# Tuning a minibinder against a CopG family regulator

The target is a CopG family transcriptional regulator from the Asgard group, possibly a single domain of it.

Target sequence: MYDEPKMEKLTINLPPVEIARIDVLVEAGLYPSRTEFIRTSVRKTLDSHQKLIDQYFEESIFKEDIDEDSRYRRLTGLGMLGLSKKDLQKAIEEGIKYRIRVAGLLYLTNNITPELIDKGIESAKVYGIIRASPKNREALKKLRVKRE

Starting binder sequence: SDEAEAFLALLNEMEEETLQELDRLRREEGVDIPEESIEEVREAFAEMKEKYGENRQEVMVEGIRRLQQSRAYRDRLVQEFLASLFSRVFEELQ

Co-folded model of the target and the binder:
């Protein structure tokens, strides 16, 4: 069903002279459209920063690392992160909460409840897709306290 | 068989799609994916398939963790493919 990467709409304002310069390049045949010029530019800029992006997500999620505050445990990942009910029960038993940061997919098993999320997760920042029940997605959103 | 056999078939499908994408990335995108890294991916799916009679969502969670340990997973295009694949499969398991 989901065969292609999900596209998100972005609206930007550019100075008219910059738009004219883009149009010159499109007319000259260097890019097939304004949209493709922008997509290519974004990809090139992201690629030029790939090392920094990788460093931001360099920690392995299979070996949980203790956060600076011992009450929390950081879970980070590029691509994917999955959590089961057992993971949240373990955190609660240990008296800790997870701080989650994912670029990609966060997957929660259906037997997780909003109560387990509230007790076991301190924060979740997901750049991408959350696959969880509607109630669990809402619980995760409520954890998103405005942080700077 | 029933739900378990369907899940095993799904895991086989996921593995095949993943191996095909790894091969495509090597041939068409020039991604450096040594045979050792491909074998690590096969091992991750093998572990999931050994557990096909267990809770499917928990098997998927453990599979994600095992795949993230593979060296192939370090590549951005592999990460994006696997995230898309697992997102689609998770919806099917709902």
């Amino acid at each position: 069903m989901y065969d292609e990467p999900k596209m998100e709409k972005l609206t930007i304002n550019l100075p008219p002279v910059e738009i004219a310069r883009i149009d010159v390049l499109v007319e000259a045949g260097l890019y097939p459209s304004r949209t493709e010029f922008i997509r290519t530019s974004v990809r090139k800029t992201l690629d030029s920063h790939q090392k920094l992006i990788d460093q931001y997500f360099e920690e392995s999620i299979f070996k949980e690392d203790i956060d600076e505050d011992s009450r929390y445990r950081r879970l980070t990942g590029l691509g994917m992160l999955g959590l089961s009910k057992k993971d949240l029960q373990k955190a609660i038993e240990e008296g800790i909460k997870y701080r989650i940061r994912v670029a990609g997919l966060l997957y929660l098993t259906n037997n997780i409840t909003p109560e387990l999320i509230d007790k076991g997760i301190e924060s979740a920042k997901v750049y991408g897709i959350i696959r969880a029940s509607p109630k669990n997605r809402e619980a995760l959103k409520k954890l998103r306290v405005k942080r700077e | 068989s029933d739900e378990a056999e369907a899940f095993l078939a799904l895991l086989n499908e996921m593995e095949e799609e993943t191996l095909q994408e790894l091969d495509r990335l090597r041939r068409e995108e020039g991604v450096d994916i040594p045979e050792e890294s491909i074998e690590e991916v096969r091992e991750a799916f093998a572990e999931m398939k050994e557990k096909y009679g267990e809770n499917r969502q928990e098997v998927m969670v453990e599979g994600i963790r095992r795949l993230q340990q593979s060296r192939a997973y370090r590549d951005r295009l592999v990460q994006e493919f696997l995230a898309s694949l697992f997102s689609r499969v998770f919806e099917e398991l709902q």

All structures and outcomes here are computed from a structural model, so they are plausible but untested by experiment.

## Contacts along binder helices 3 and 4

The first design carries Q68N+R76M, and predicted affinity falls sharply. In the starting binder, Q68 hydrogen-bonds to the backbone of target M80, while R76 forms a salt bridge with target D47. Asparagine shortens the first side chain and methionine removes the charge of the second. The variant cannot be placed reliably, and either change could be responsible.

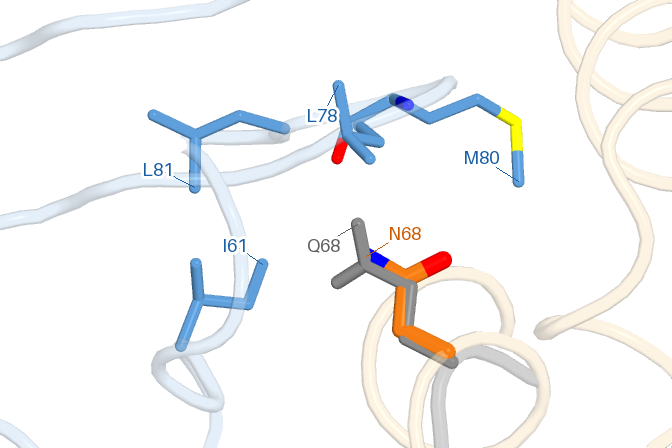
Q68N overlaid on the earlier pose, with the old side chain gray, the new one orange and target I61, L78, M80 and L81 blue. These views use one predicted model apiece and draw its polar contacts as dashes; the discussion ignores those that don't recur across predictions.

With F90Y, in helix 4, predicted affinity rises, making this design the running best. The ring still lies against target Y107, R131 and A132, and now hydrogen-bonds to target N110 and the backbone of A132 and S133. The added hydroxyl probably satisfies polar groups at the rim of a site that already suits an aromatic ring.

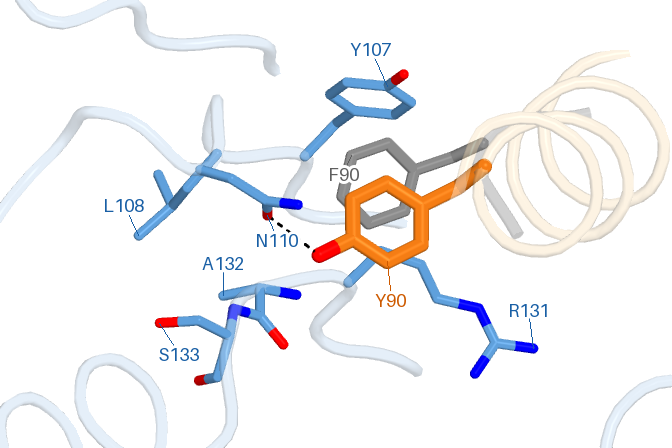
F90Y beside target Y107, N110, R131, A132 and S133.

Added to that design, V61A+E91W is disfavored by the calculation. In helix 3, alanine no longer reaches target L83 as valine does. In helix 4, tryptophan trades a salt bridge with target R131 for a glancing contact. Either loss could matter, and neither change is kept.

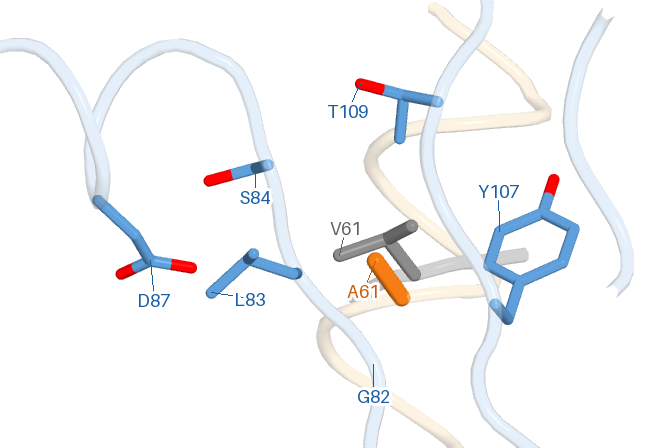
V61A near target G82, L83 and Y107.

Q68H+R88F sends predicted affinity far below the running best. No dependable complex emerges. Binder R88 only grazes the target's N-terminus, whereas Q68 bonds to the backbone of target M80. A rigid histidine ring might disturb that bond, although the two changes cannot be separated.

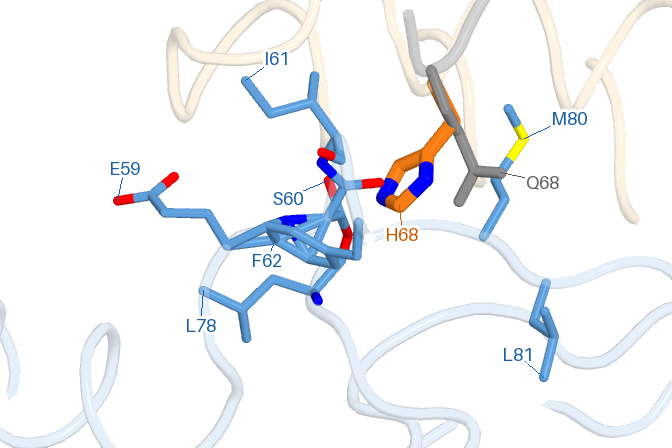
Q68H overlaid on the earlier pose, near target I61, L78, M80 and L81.

R65K+Q68N is favored by the calculation and joins F90Y in the running best. In helix 3, lysine keeps the salt bridge to target D87 but gives up arginine's bond to the backbone of target G82. Asparagine preserves the bond to target M80. Among other shifts, binder I64 gains contact with target G82, and binder E58 exchanges a salt bridge with target K86 for a hydrogen bond to N111. The shorter side chains may let the helix settle more snugly. Since N68 is acceptable here, R76M becomes the likelier cause of the first design's fall.

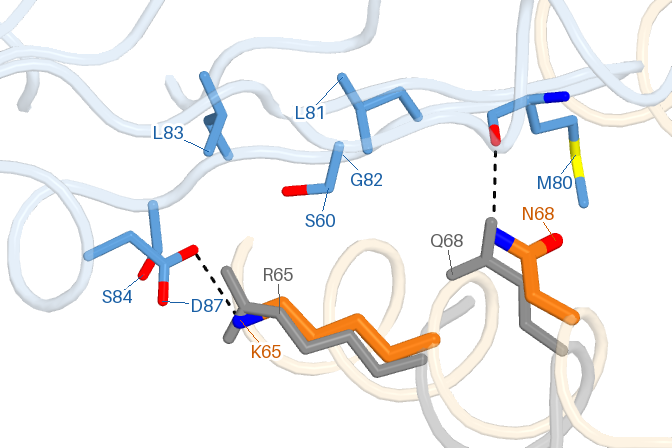
R65K+Q68N beside target M80, G82 and D87.

S87A leaves predicted affinity about level, so serine stays. Alanine loses the side-chain hydrogen bond to target R131 but keeps the backbone one, and adds nonpolar contact with target I129 and R131. These effects plausibly cancel.

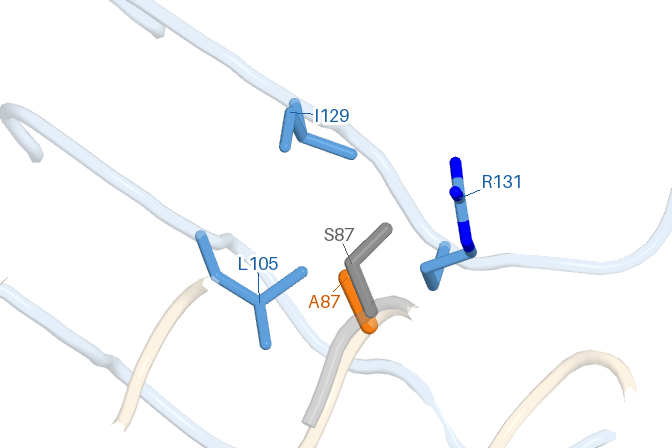
S87A beside target L105, I129 and R131.

## The target strand around M80 and the flanking charges

For K65W+E91K, predicted affinity drops steeply. The model finds no convincing arrangement, but both original residues form salt bridges. Tryptophan cannot balance the charge of target D87, and lysine would place a positive charge beside target R131.

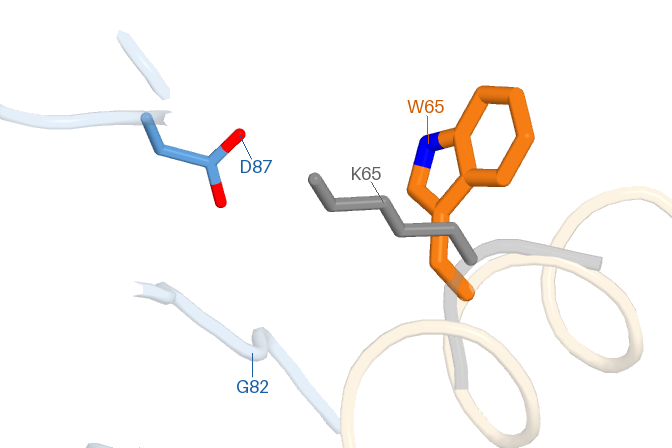
K65W overlaid on the earlier pose, near target G82 and D87.

I64W+R88H is strongly disfavored by the calculation. Binder I64 rests on target M80, L81, G82 and Y107. Tryptophan keeps these partners and reaches target L105, while histidine meets target Y2. However, binder M60 and A83 lose contact with target Y107 and G79, respectively, and S87 loses its backbone bond to target R131. The bulky indole may wedge its neighbors away, although it is not tested alone.

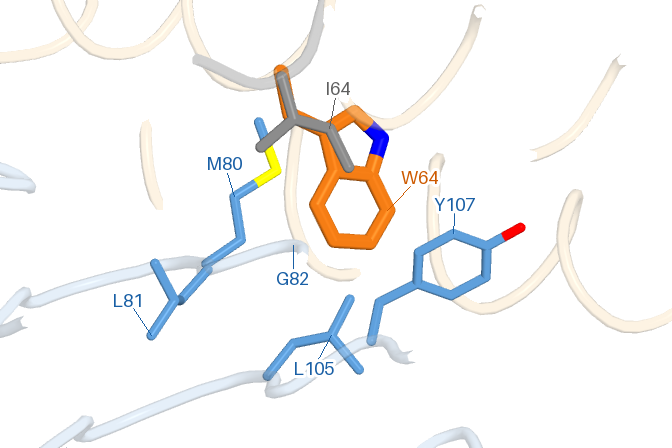
I64W against target M80, L81, G82, L105 and Y107.

A design with M60R+E91L shows a large fall in predicted affinity. With no trustworthy pose, only the old contacts offer clues. Arginine introduces charge where binder M60 lies against target Y107, and leucine removes the charge that pairs with target R131.

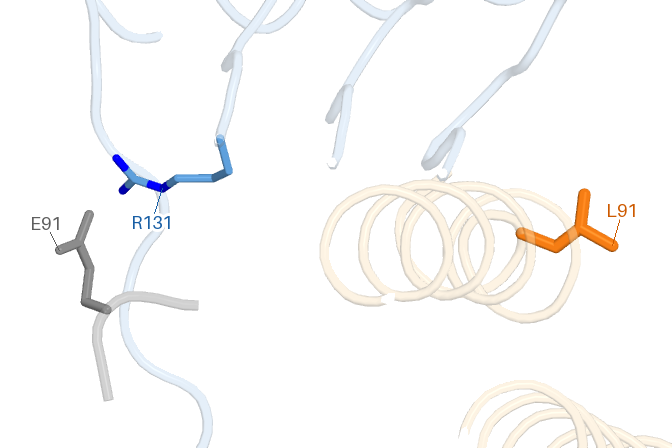
E91L overlaid on the earlier pose, near target R131.

Q57E+I64V lowers predicted affinity. Glutamate retains glutamine's contacts with target T109 and N110 and adds a hydrogen bond to N110, though neighboring binder E58 loses its bond to target N111. The smaller valine no longer reaches target G82 or Y107, so poorer packing may outweigh the new bond.

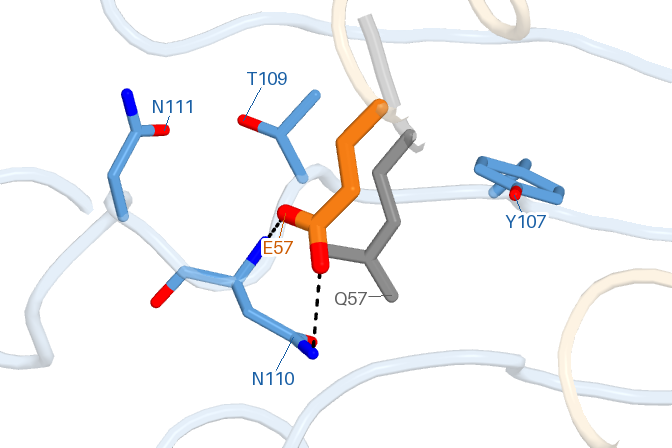
Q57E near target Y107, T109, N110 and N111.

When K65M+L82W is tried, predicted affinity falls a long way. Methionine cannot form the salt bridge to target D87, and tryptophan may crowd the spot where binder L82, in helix 4, meets target M80. The modelled complex is too uncertain to confirm either idea.

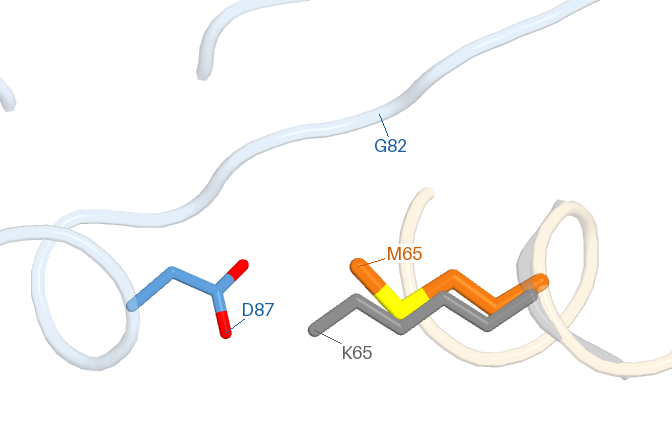
K65M overlaid on the earlier pose, near target G82 and D87.

Q57Y alone is heavily disfavored by the calculation. Glutamine fits against the target loop at T109 and N110 and bonds to its backbone, whereas tyrosine finds no lasting contact. Binder Y90 also loses its bond to target N110, and binder Y73 and A83 lose packing. The ring seems to fit this loop poorly enough to unsettle distant contacts.

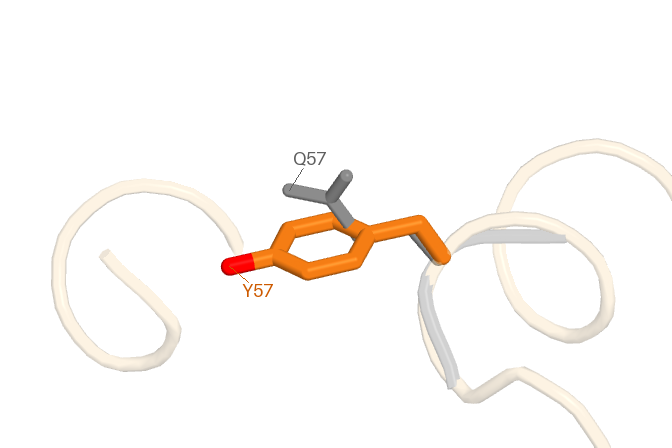
Q57Y with the old binder overlaid on the new pose and no target residue close enough to draw.

With I64V+K65I, predicted affinity falls steeply. The binder has no reliable placement. Valine presumably fills the surface at target G82 and Y107 less fully, as before, while isoleucine leaves target D87 without its charged partner.

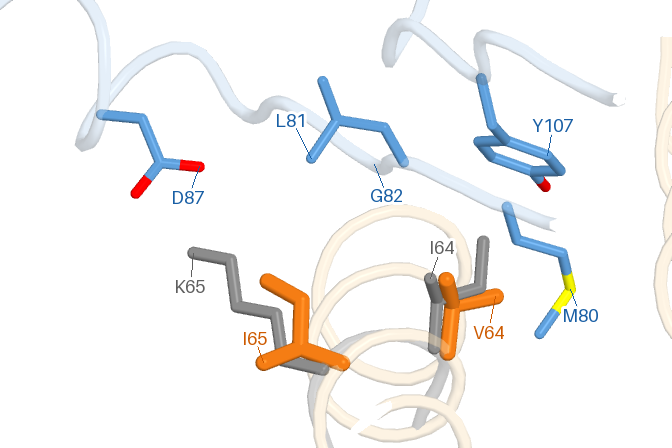
I64V+K65I overlaid on the earlier pose, near target M80, G82, D87 and Y107.

## The target sheet around L105, Y107 and I129

S84Q makes essentially no difference to predicted affinity and is not retained. Binder S84, in helix 4, has no consistent partner, and the longer glutamine only brushes target P5 and I129. The position appears peripheral.

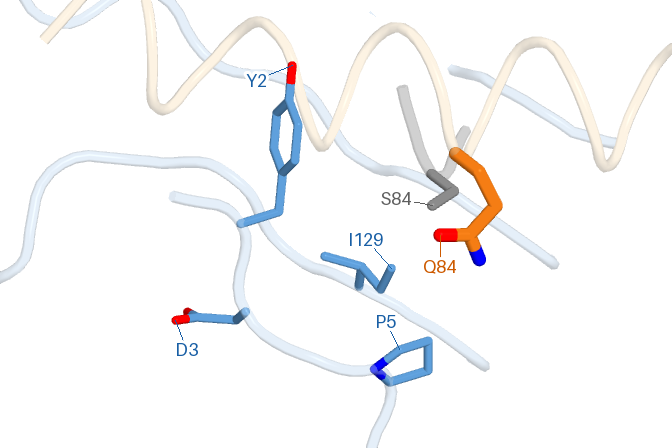
S84Q near target Y2, D3, P5 and I129.

I64L is disfavored by the calculation. Leucine touches the same target residues as isoleucine (M80, L81, G82 and Y107), and binder Y73 even gains packing against target M80. The contacts do not explain the fall.

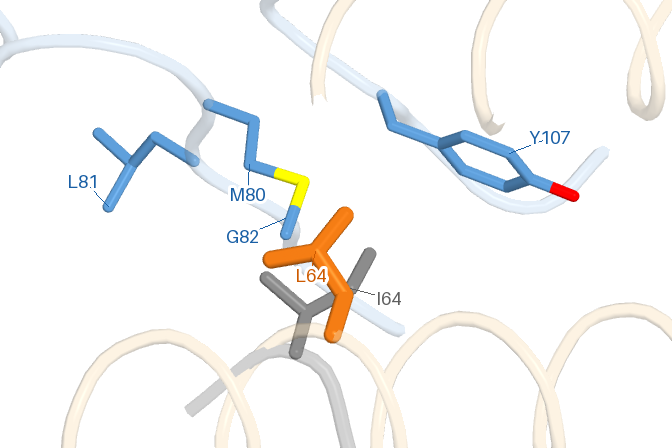
I64L against target M80, L81, G82 and Y107.

K65L+S87T brings a sharp drop in predicted affinity, and no credible complex is found. Once more the charge facing target D87 is removed. Threonine also adds a methyl group where binder S87 meets target L105 and R131, which may contribute.

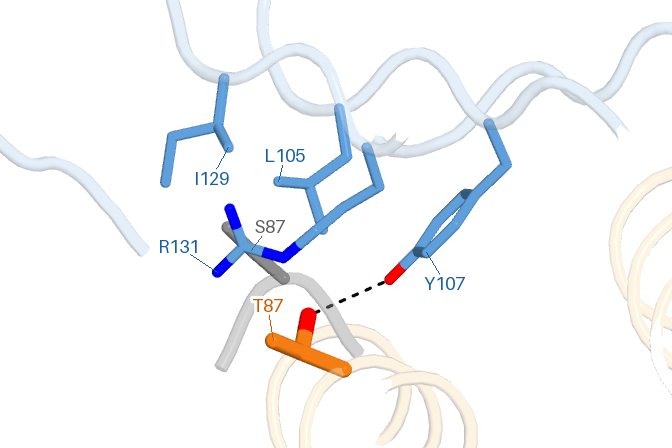
S87T overlaid on the earlier pose, near target L105, Y107, I129 and R131.

With I64M+E80A, predicted affinity rises, and both changes enter the running best. Methionine keeps contact with target M80, G82 and Y107 but not L81, and its flexible, unbranched chain may follow this surface more comfortably. Binder Y73 gains packing against target M80, but does so in disfavored designs too. Binder position 80, in helix 4, makes no sustained target contact before or after, yet alanine could act through helix stability or overall charge. Neither change can take sole credit.

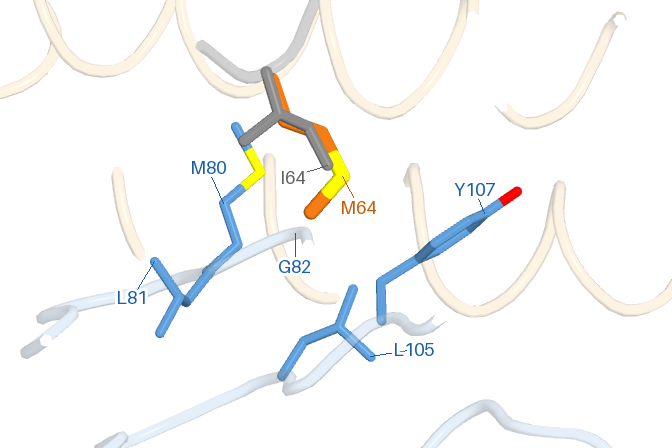
I64M near target M80, L81, G82, L105 and Y107.

## The whole interface

The best design overall carries I64M+R65K+Q68N+E80A+F90Y, and its predicted affinity is far above that of the starting binder.

Final binder sequence: SDEAEAFLALLNEMEEETLQELDRLRREEGVDIPEESIEEVREAFAEMKEKYGENRQEVMVEGMKRLNQSRAYRDRLVQAFLASLFSRVYEELQ

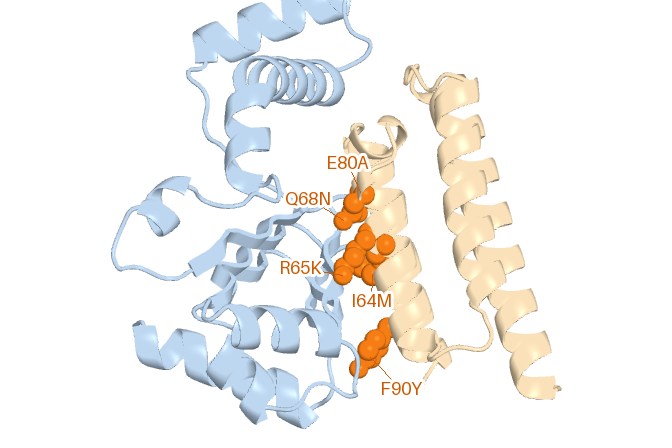
The final complex, with the target pale blue, the binder pale orange and side chains that differ from the start as orange spheres.

The predictions favor a binder that covers the target strands around M80, G82 and Y107 with nonpolar side chains: M60, V61 and M64 from helix 3, and L82 and F86 from helix 4. Shape appears to matter at binder position 64, where methionine or isoleucine serves, leucine does less well, and valine and tryptophan occur only in disfavored pairs.

Around this core, the calculation prefers matched polar groups. The clearest case is tyrosine at binder position 90, which both packs and hydrogen-bonds. The best design also presents amides at 57 and 68 to the target backbone, a positive charge at 65 to target D87, and a negative charge at 91 to target R131. It keeps R76, which now hydrogen-bonds to target Q50. Binder positions 84 and 87 tolerate glutamine and alanine, respectively.

The predictions argue against tyrosine at 57 and against giving up the charge at 65 or 91. Every design lacking either charge is disfavored, although each also carries a second change.